Student: What chemical problem does this site pose? The target is an IrrE N-terminal-like domain-containing protein from Clostridia, possibly just one domain of it.

Target sequence: MNKLFDIYADLHEAGVRMFDCEVGFAKAVTVELDDQFAVFIDPSQLSDSAEEACVVAHEAGHIMTGATHRVDSPLDLITRHERRAERWAIERLLPFDELCCALRAGIREPWELAEHFNLPPEFVVRALHFYQETRGFLCSQTEARNVLAFFGHVDI

Starting binder: MKEPKVRITAHAPDDSNKSPLELLEELISFLRKKIASLPPDTPSEIKEELKEILEALERELIKEKKAQ

Predicted complex (target, then binder):
Amino acid sequence: MNKLFDIYADLHEAGVRMFDCEVGFAKAVTVELDDQFAVFIDPSQLSDSAEEACVVAHEAGHIMTGATHRVDSPLDLITRHERRAERWAIERLLPFDELCCALRAGIREPWELAEHFNLPPEFVVRALHFYQETRGFLCSQTEARNVLAFFGHVDI
Amino acid sequence: MKEPKVRITAHAPDDSNKSPLELLEELISFLRKKIASLPPDTPSEIKEELKEILEALERELIKEKKAQ
Repeated sequence: MNKLFDIYADLHEAGVRMFDCEVGFAKAVTVELDDQFAVFIDPSQLSDSAEEACVVAHEAGHIMTGATHRVDSPLDLITRHERRAERWAIERLLPFDELCCALRAGIREPWELAEHFNLPPEFVVRALHFYQETRGFLCSQTEARNVLAFFGHVDI
Repeated sequence: MKEPKVRITAHAPDDSNKSPLELLEELISFLRKKIASLPPDTPSEIKEELKEILEALERELIKEKKAQ
């Protein structure tokens, strides 16, 4: 399963220019210039493919949803744009139906899901929280129990 | 009203509090250094592309500093 390569292919098809370089001040930077995008990625700051997937997917989320903002944008707009980009990344890297399938198969702890999807545990935690907020219920009793227990809910 | 065509986002390491203006300044500083350090055999298209990006960012920085 190589969702990262699929995201790179999507970016390539969208005409996004990708530069690998030692950026330093950030793991990745995306600029939009005249309806074209350039992404500068710092591989020296990416510890593994799981982290790379999250960083790349987040920047792709900005591009694919149009959640880019001007330099003088107010903080509330920036926050909404970051949420929109993160939502795209979550749904791309950890799709809800694949999450449900994993939960039904007994893969239910955040660290187990992280290994299964090859994602950082903290990203999995954010994704679970996102799905609890946006979906409320999962497809099976096992997945619902695991998600609600993880977020401190009492077992129904 | 025409929106500026320069927009910037970043994924900062452990400091997610950088403003878009700070990111703009950091990227300009980075690109100046990077372009100056490019190997002589770098394809001219790549060097020109990076210079065009840098010039657009520099125009945006001037505009933003005047607005402050």

Tutor: The site mixes exposed strand backbone, which needs hydrogen-bond partners, with greasy side chains and scattered charges. The binder lays one strand along target residues 27 to 34, while its two helices cover target Phe19, Phe25, Phe40 and Val71. All structures and outcomes here are a model's predictions, plausible but unverified by measurement. Mutations are always in the binder, and the residues they contact are the target's.

Student: In the first trial, Leu23 touches target Phe25, Phe30 covers Cys21, Glu22 and Val23, and Glu49 lies against Phe19 and forms a salt bridge with Arg17. Do Leu23 to Val, Phe30 to Ile and Glu49 to Phe do anything to binding at all?

Tutor: Not really, they are predicted to be neutral, so the start stays. The new valine meets target Val71, Ile30 touches Cys21, Val23 and Phe25, and Phe49 spreads over Arg17, Phe19, Gln36 and Ala38. Extra nonpolar contact may offset the lost salt bridge.

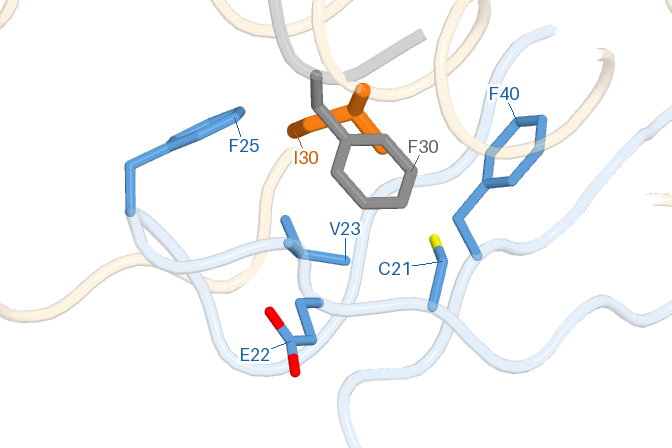
Phe30 to Ile near target Cys21, Val23 and Phe25, with the old side chain gray, the new one orange and target residues blue. The close-ups each come from a single predicted structure, whose polar contacts are dashed; the text goes by what most predictions agree on, which may be fewer bonds.

Student: Leu50 rests on target Phe19 and Phe40, and Glu64 touches Val71 near the like-charged Asp72. Do Leu50 to Val and Glu64 to Lys make this a better binder?

Tutor: No, a worse one by prediction. Lys64 gains a salt bridge with Asp72, but the shorter Val50 no longer reaches Phe40. An exposed charge pair may not repay that lost packing.

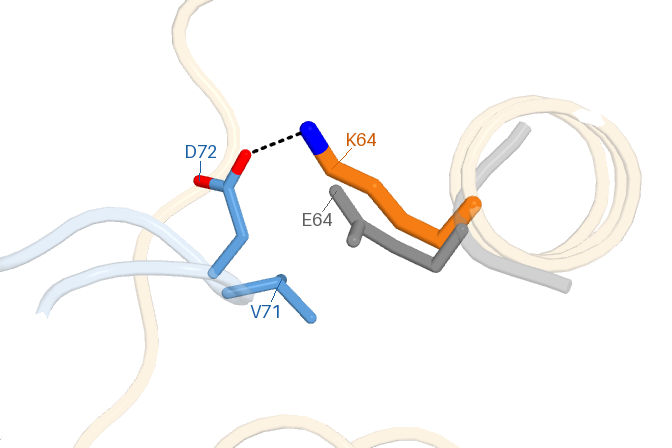
Glu64 to Lys beside target Val71 and Asp72.

Student: Lys5 pairs its backbone with target Asp34, Pro20 touches Val71 and Ile78, and Glu49 has its Arg17 bridge. Explain what Lys5 to Asn, Pro20 to Gln and Glu49 to Ala do to binding.

Tutor: They greatly impair predicted binding. Asn5 and Gln20 keep those contacts, but Ala49 leaves Phe19 and only grazes Arg17, and the binder's strand loses contact with Val29. Position 49 may need some bulk, though no mutation is isolated.

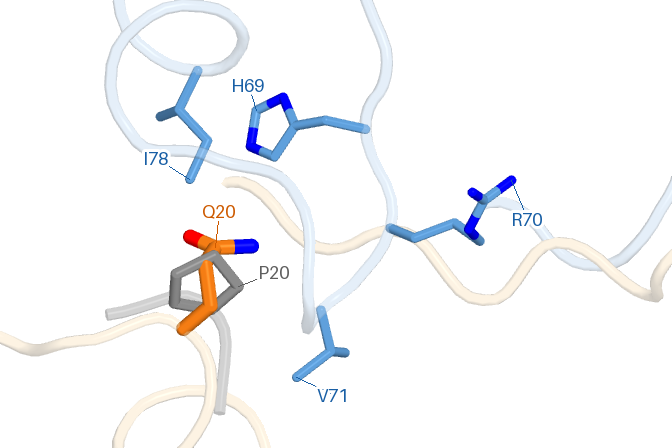
Pro20 to Gln near target Val71 and Ile78.

Student: Thr9 hydrogen-bonds to target Glu59 and touches His62, while His11 touches Val55. Both pair with the target's strand. Do Thr9 to Ser and His11 to Tyr affect binding at all?

Tutor: Yes, they strengthen it in the model, and this becomes the best design so far. Ser9 gives up the Glu59 bond, but Tyr11 lies against Lys27, Val55 and His58, with a backbone hydrogen bond to Glu59. The larger ring probably fills this spot better.

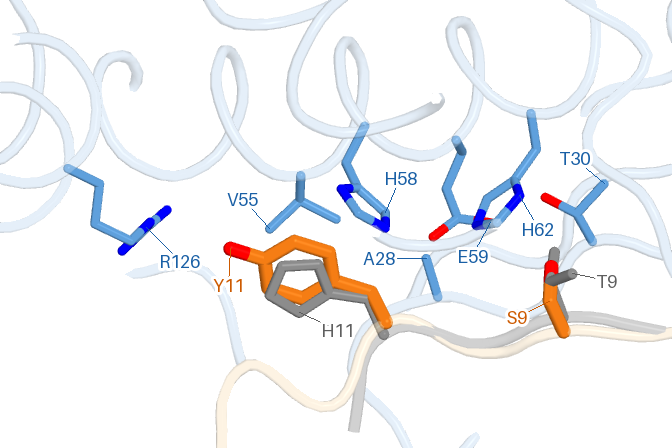
His11 to Tyr and Thr9 to Ser near target Val55, His58, Glu59 and His62.

Student: Ile8 contacts target Val29 and Val31 and bonds to His69, while Pro13 now has no steady partner. Do Ile8 to Leu and Pro13 to Lys improve the binder?

Tutor: No, it is predicted to be about the same, so neither is kept. Lys13 bonds to the Gly24 backbone and touches Phe25, Lys27 and Gln45, while Leu8 loses Val29. Gains and losses may cancel.

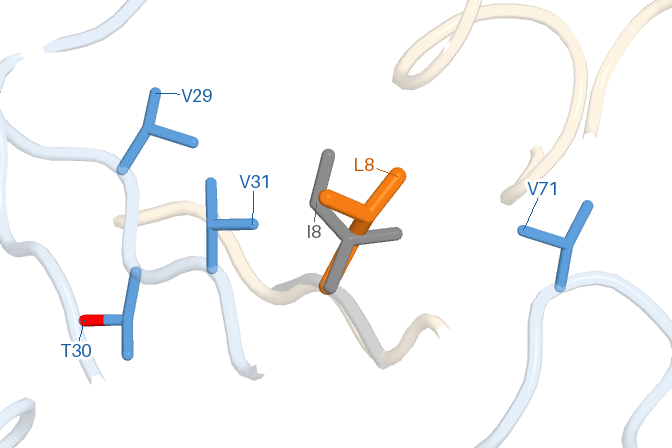
Ile8 to Leu beside target Val29 and Val31.

Student: Arg7 lies along target Glu32, His69 and Arg70 and hydrogen-bonds to Thr68, and Glu49 still pairs with Arg17. Explain the effect of Arg7 to Lys and Glu49 to Gln.

Tutor: They leave predicted binding essentially unchanged. Lys7 keeps its backbone pairing with Glu32 but drops the Thr68 bonds, and Gln49 only brushes Arg17 and Phe19. Neither those bonds nor the salt bridge seems essential.

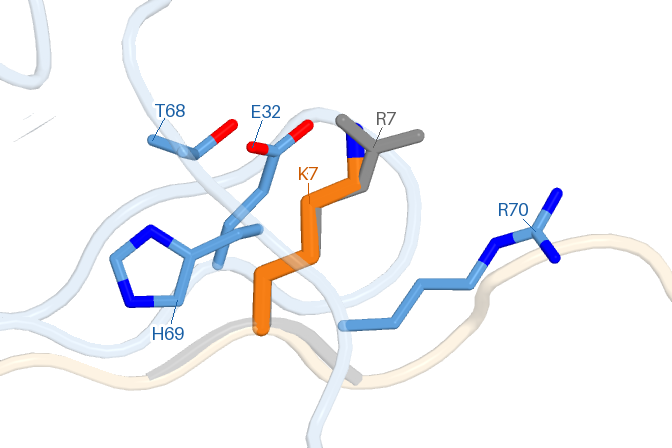
Arg7 to Lys among target Glu32, Thr68, His69 and Arg70.

Student: Leu27 sits against target Phe25 and Phe40, and Leu31 against Phe40. Do Leu27 to Tyr and Leu31 to Asn change binding at all?

Tutor: Yes, they sharply weaken it in the prediction, and the binder can no longer be placed reliably. There are no contacts to interpret, but a bulky ring and a polar amide plausibly suit this greasy patch poorly.

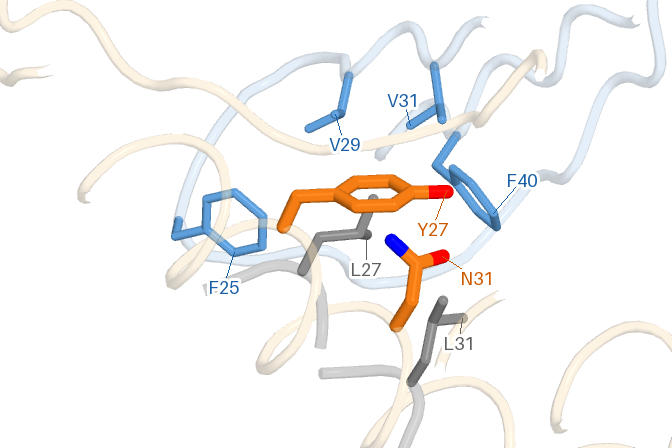
Leu27 to Tyr and Leu31 to Asn, laid onto the earlier design's pose, near target Phe25 and Phe40.

Student: Ala10 lightly touches target Ala26, Ala28, Val29 and Glu59. Leu31 meets Phe40, and Leu50 meets Phe19 and Phe40. Do Ala10 to Lys, Leu31 to Phe and Leu50 to Tyr make a better binder?

Tutor: No, a far worse one, as modelled. The new rings keep the same partners and Lys10 reaches Phe25 and Ala26, but binder Val6, Ile8 and Leu21 each lose a contact. The added bulk may push the surfaces apart.

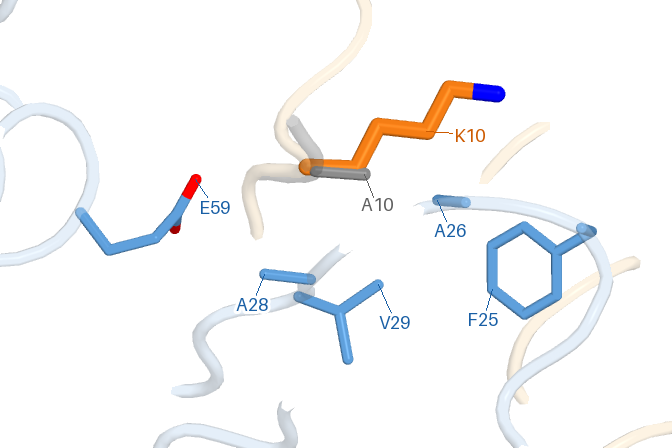
Ala10 to Lys near target Phe25, Ala26 and Val29.

Student: Starting again from that lightly touching Ala10, and Leu23 against target Phe25, explain what Ala10 to Leu and Leu23 to Ile do.

Tutor: They severely impair computed binding. Leu10 touches Ala26, Ile23 only skims Phe25, and binder Ile8 again loses Val29. Both larger residues at position 10 accompany large losses, suggesting that space there is tight.

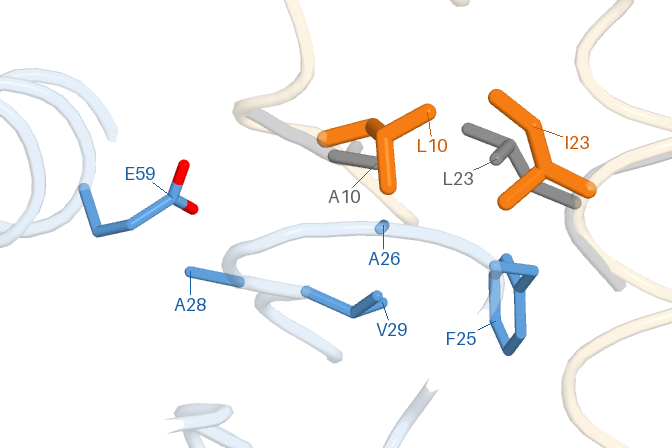
Ala10 to Leu and Leu23 to Ile near target Phe25, Ala26 and Val29.

Student: Lys5 now touches target Arg70, and Arg7 bonds to Thr68 close to that same positive charge. Do Lys5 to Glu and Arg7 to Asn do anything to binding?

Tutor: Not really, the prediction is neutral. Glu5 makes backbone bonds with Asp34, and Asn7 bonds to Glu32, Thr68 and the Arg70 backbone, but binder Ile8 loses its bonds to His69. This looks like an even trade.

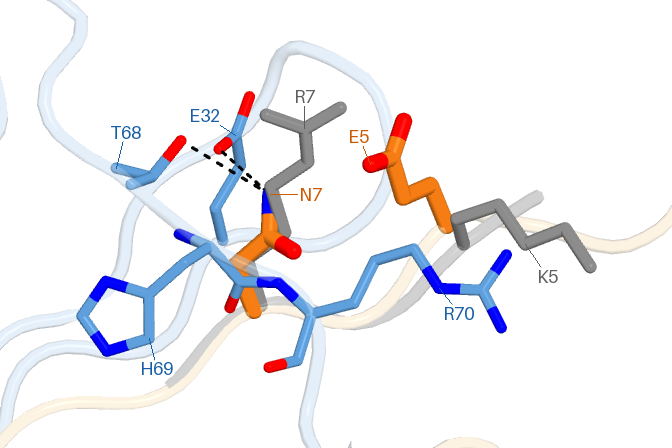
Arg7 to Asn and Lys5 to Glu near target Glu32, Thr68 and Arg70.

Student: Glu26 touches target Phe25, Leu27 touches Phe25 and Phe40, and Phe30 covers Cys21 through Val23. Is the binder better with Glu26 to Pro, Leu27 to Val and Phe30 to Leu?

Tutor: No, it is expected to be no different. Pro26 and Val27 both touch Phe25, and Leu30, lying on Val23, picks up the Phe40 contact that position 27 loses. The patch seems to accept some reshuffling of nonpolar groups.

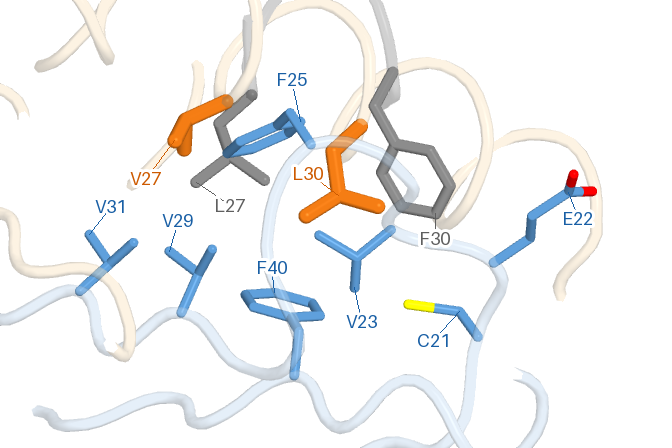
Phe30 to Leu and Leu27 to Val near target Val23, Phe25 and Phe40.

Student: Pro4 touches target Asp34, Pro20 touches Val71 and Ile78, and Leu27 meets Phe25 and Phe40. Explain what Pro4 to Tyr, Pro20 to Gln and Leu27 to Met do.

Tutor: They enhance predicted binding, and all three join the best design so far. Each keeps its partners and extends its reach: Tyr4 to Leu33, Gln20 to His69 and Met27 to Val29. Flexible methionine may fit where tyrosine could not, but the credit cannot be divided. Evidently Gln20 is tolerable in this company, despite its earlier showing.

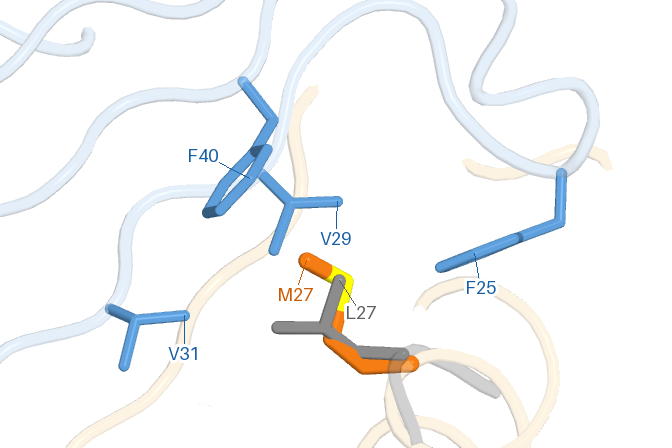
Leu27 to Met among target Phe25, Val29, Val31 and Phe40.

Student: Here Ile8 contacts target Val29 and Val31, Pro13 grazes Phe25 and Ala26, and Leu23 touches Phe25. Do Ile8 to Leu, Pro13 to Lys and Leu23 to Ile alter binding at all?

Tutor: Yes, the model has them strengthening it, so all are carried forward. Leu8 trades its packing for a backbone bond with His69, Lys13 bonds to the Gly24 backbone and lies against Phe25 and Lys27, and Ile23 only skims Phe25. Binder Lys18 also reaches Phe25, and Gln20 bonds to the Arg70 backbone. These mutations appeared earlier without a gain, so context seems to matter.

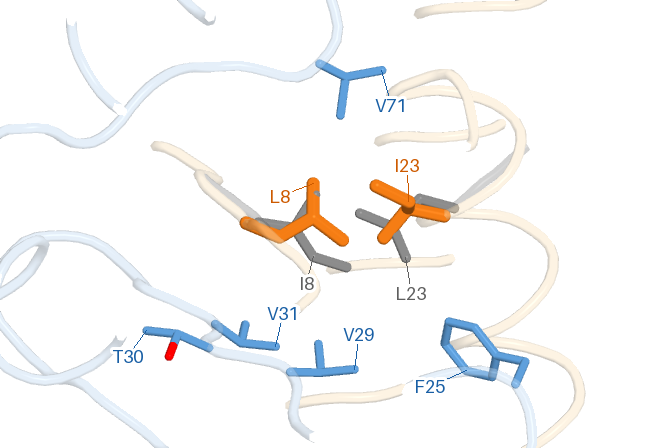
Ile8 to Leu and Leu23 to Ile near target Phe25, Val29, Val31 and Val71.

Student: Lys34 just brushes target Cys21, and Leu57 brushes Val31. Do Lys34 to Tyr and Leu57 to Val give a better binder?

Tutor: No, a much worse one by prediction. Tyr34 gains Phe19, Cys21 and Phe40, while Val57 has no steady contact and the new contacts of binder Lys18 and Gln20 disappear. The ring may shift the binder, or valine may loosen its core, but the contacts do not settle it.

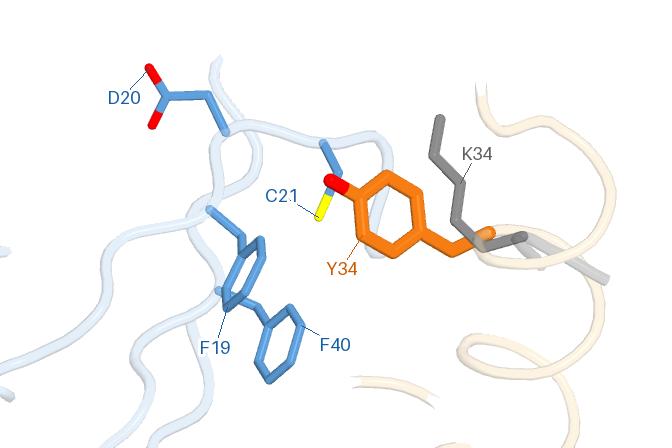
Lys34 to Tyr near target Phe19, Cys21 and Phe40.

Student: Tyr11 lies against target Lys27, Ala28, Val55 and His58, and Lys13 meets Gly24, Phe25 and Lys27. Explain the effect of Tyr11 to Ala and Lys13 to Arg.

Tutor: They greatly impair modelled binding. Arg13 keeps the Gly24 bond and adds one to Gln45, while Ala11 retains only backbone pairing. Losing the ring is the likelier cause, consistent with the gain when tyrosine arrived.

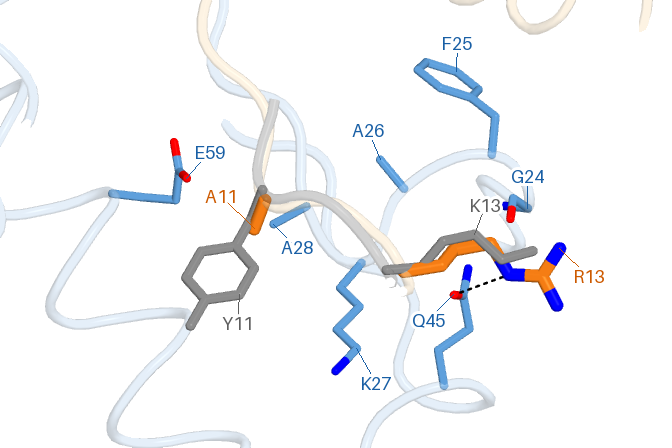
Tyr11 to Ala and Lys13 to Arg near target Gly24, Lys27, Ala28 and Gln45.

Student: Phe30 covers target Cys21 and Val23, and Glu60 grazes Val71. Do Phe30 to Glu and Glu60 to Asp do anything to binding?

Tutor: Yes, they are predicted to weaken it drastically, leaving no dependable bound arrangement. Since isoleucine and leucine were tolerated at position 30, a charge on this nonpolar patch is the likely problem.

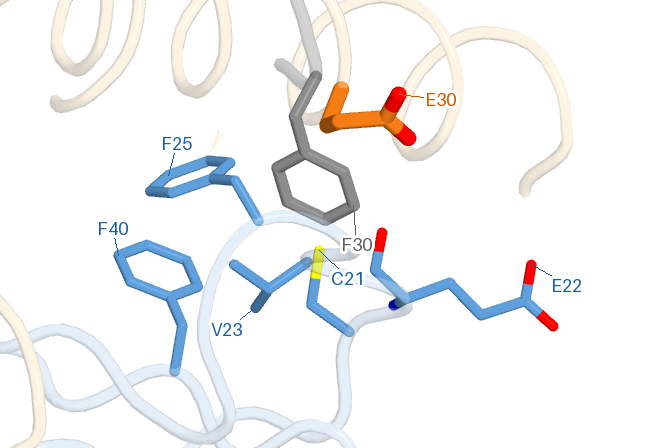
Phe30 to Glu near target Cys21, Val23 and Phe40.

Student: Leu8 and Ser9 make backbone bonds with target His69 and Thr30, respectively, and Glu26 touches Phe25. Do Leu8 to Met, Ser9 to His and Glu26 to Asn make a better binder?

Tutor: No, a worse one in the model. Those contacts persist, and His9 adds hydrogen bonds to Glu59, His62 and Glu82. However, binder Lys18 loses Phe25, and Gln20 loses Ile78 and its Arg70 bond. Burying polar groups costs them their water, so the new bonds may bring little.

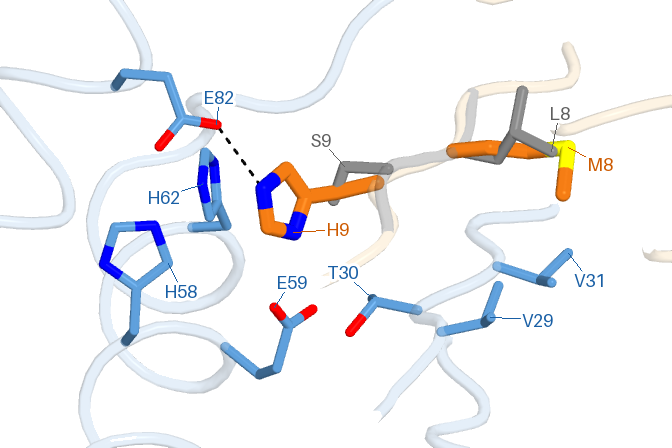
Ser9 to His and Leu8 to Met near target Val31, Glu59, His62 and Glu82.

Student: Which design is best overall?

Tutor: The one from the thirteenth trial, predicted to bind far better than the start, with a confidently modelled interface. It carries Tyr4, Leu8, Ser9, Tyr11, Lys13, Gln20, Ile23 and Met27.

Final binder: MKEYKVRLSAYAKDDSNKSQLEILEEMISFLRKKIASLPPDTPSEIKEELKEILEALERELIKEKKAQ

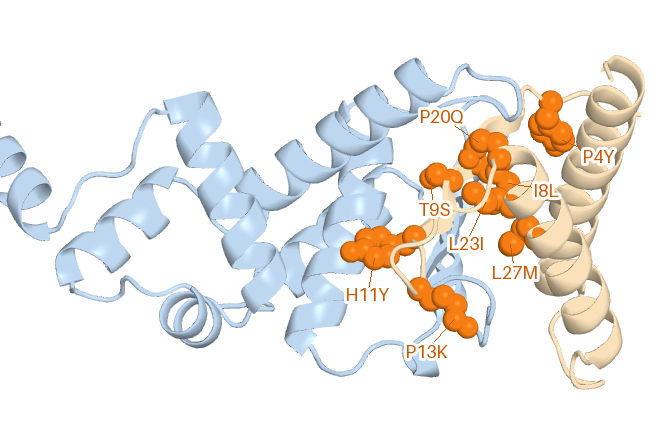
The final complex, with the target pale blue, the binder pale orange and side chains that differ from the start as orange spheres.

Student: So what does this target want from a binder?

Tutor: The predictions favor a binder strand, positions 5 to 11, paired with the target's backbone, with small residues at 9 and 10 and tyrosine at 11 against target Val55 and His58. They favor nonpolar side chains at binder positions 27, 30, 31 and 50 over target Phe19, Val23, Phe25 and Phe40, ideally methionine at 27 and leucine at 31 and 50. Binder Tyr4, Lys13 and Gln20 extend the interface at its edges, while charge seems negotiable at 5, 7 and 49.

They disfavor bulk at binder position 10, alanine at 11 or 49, polar or charged groups at 30 and 31, and extra rings crowded around target Phe40. Added salt bridges and hydrogen bonds do not reliably repay lost packing. Because the mutations came in groups, each of these preferences remains an inference.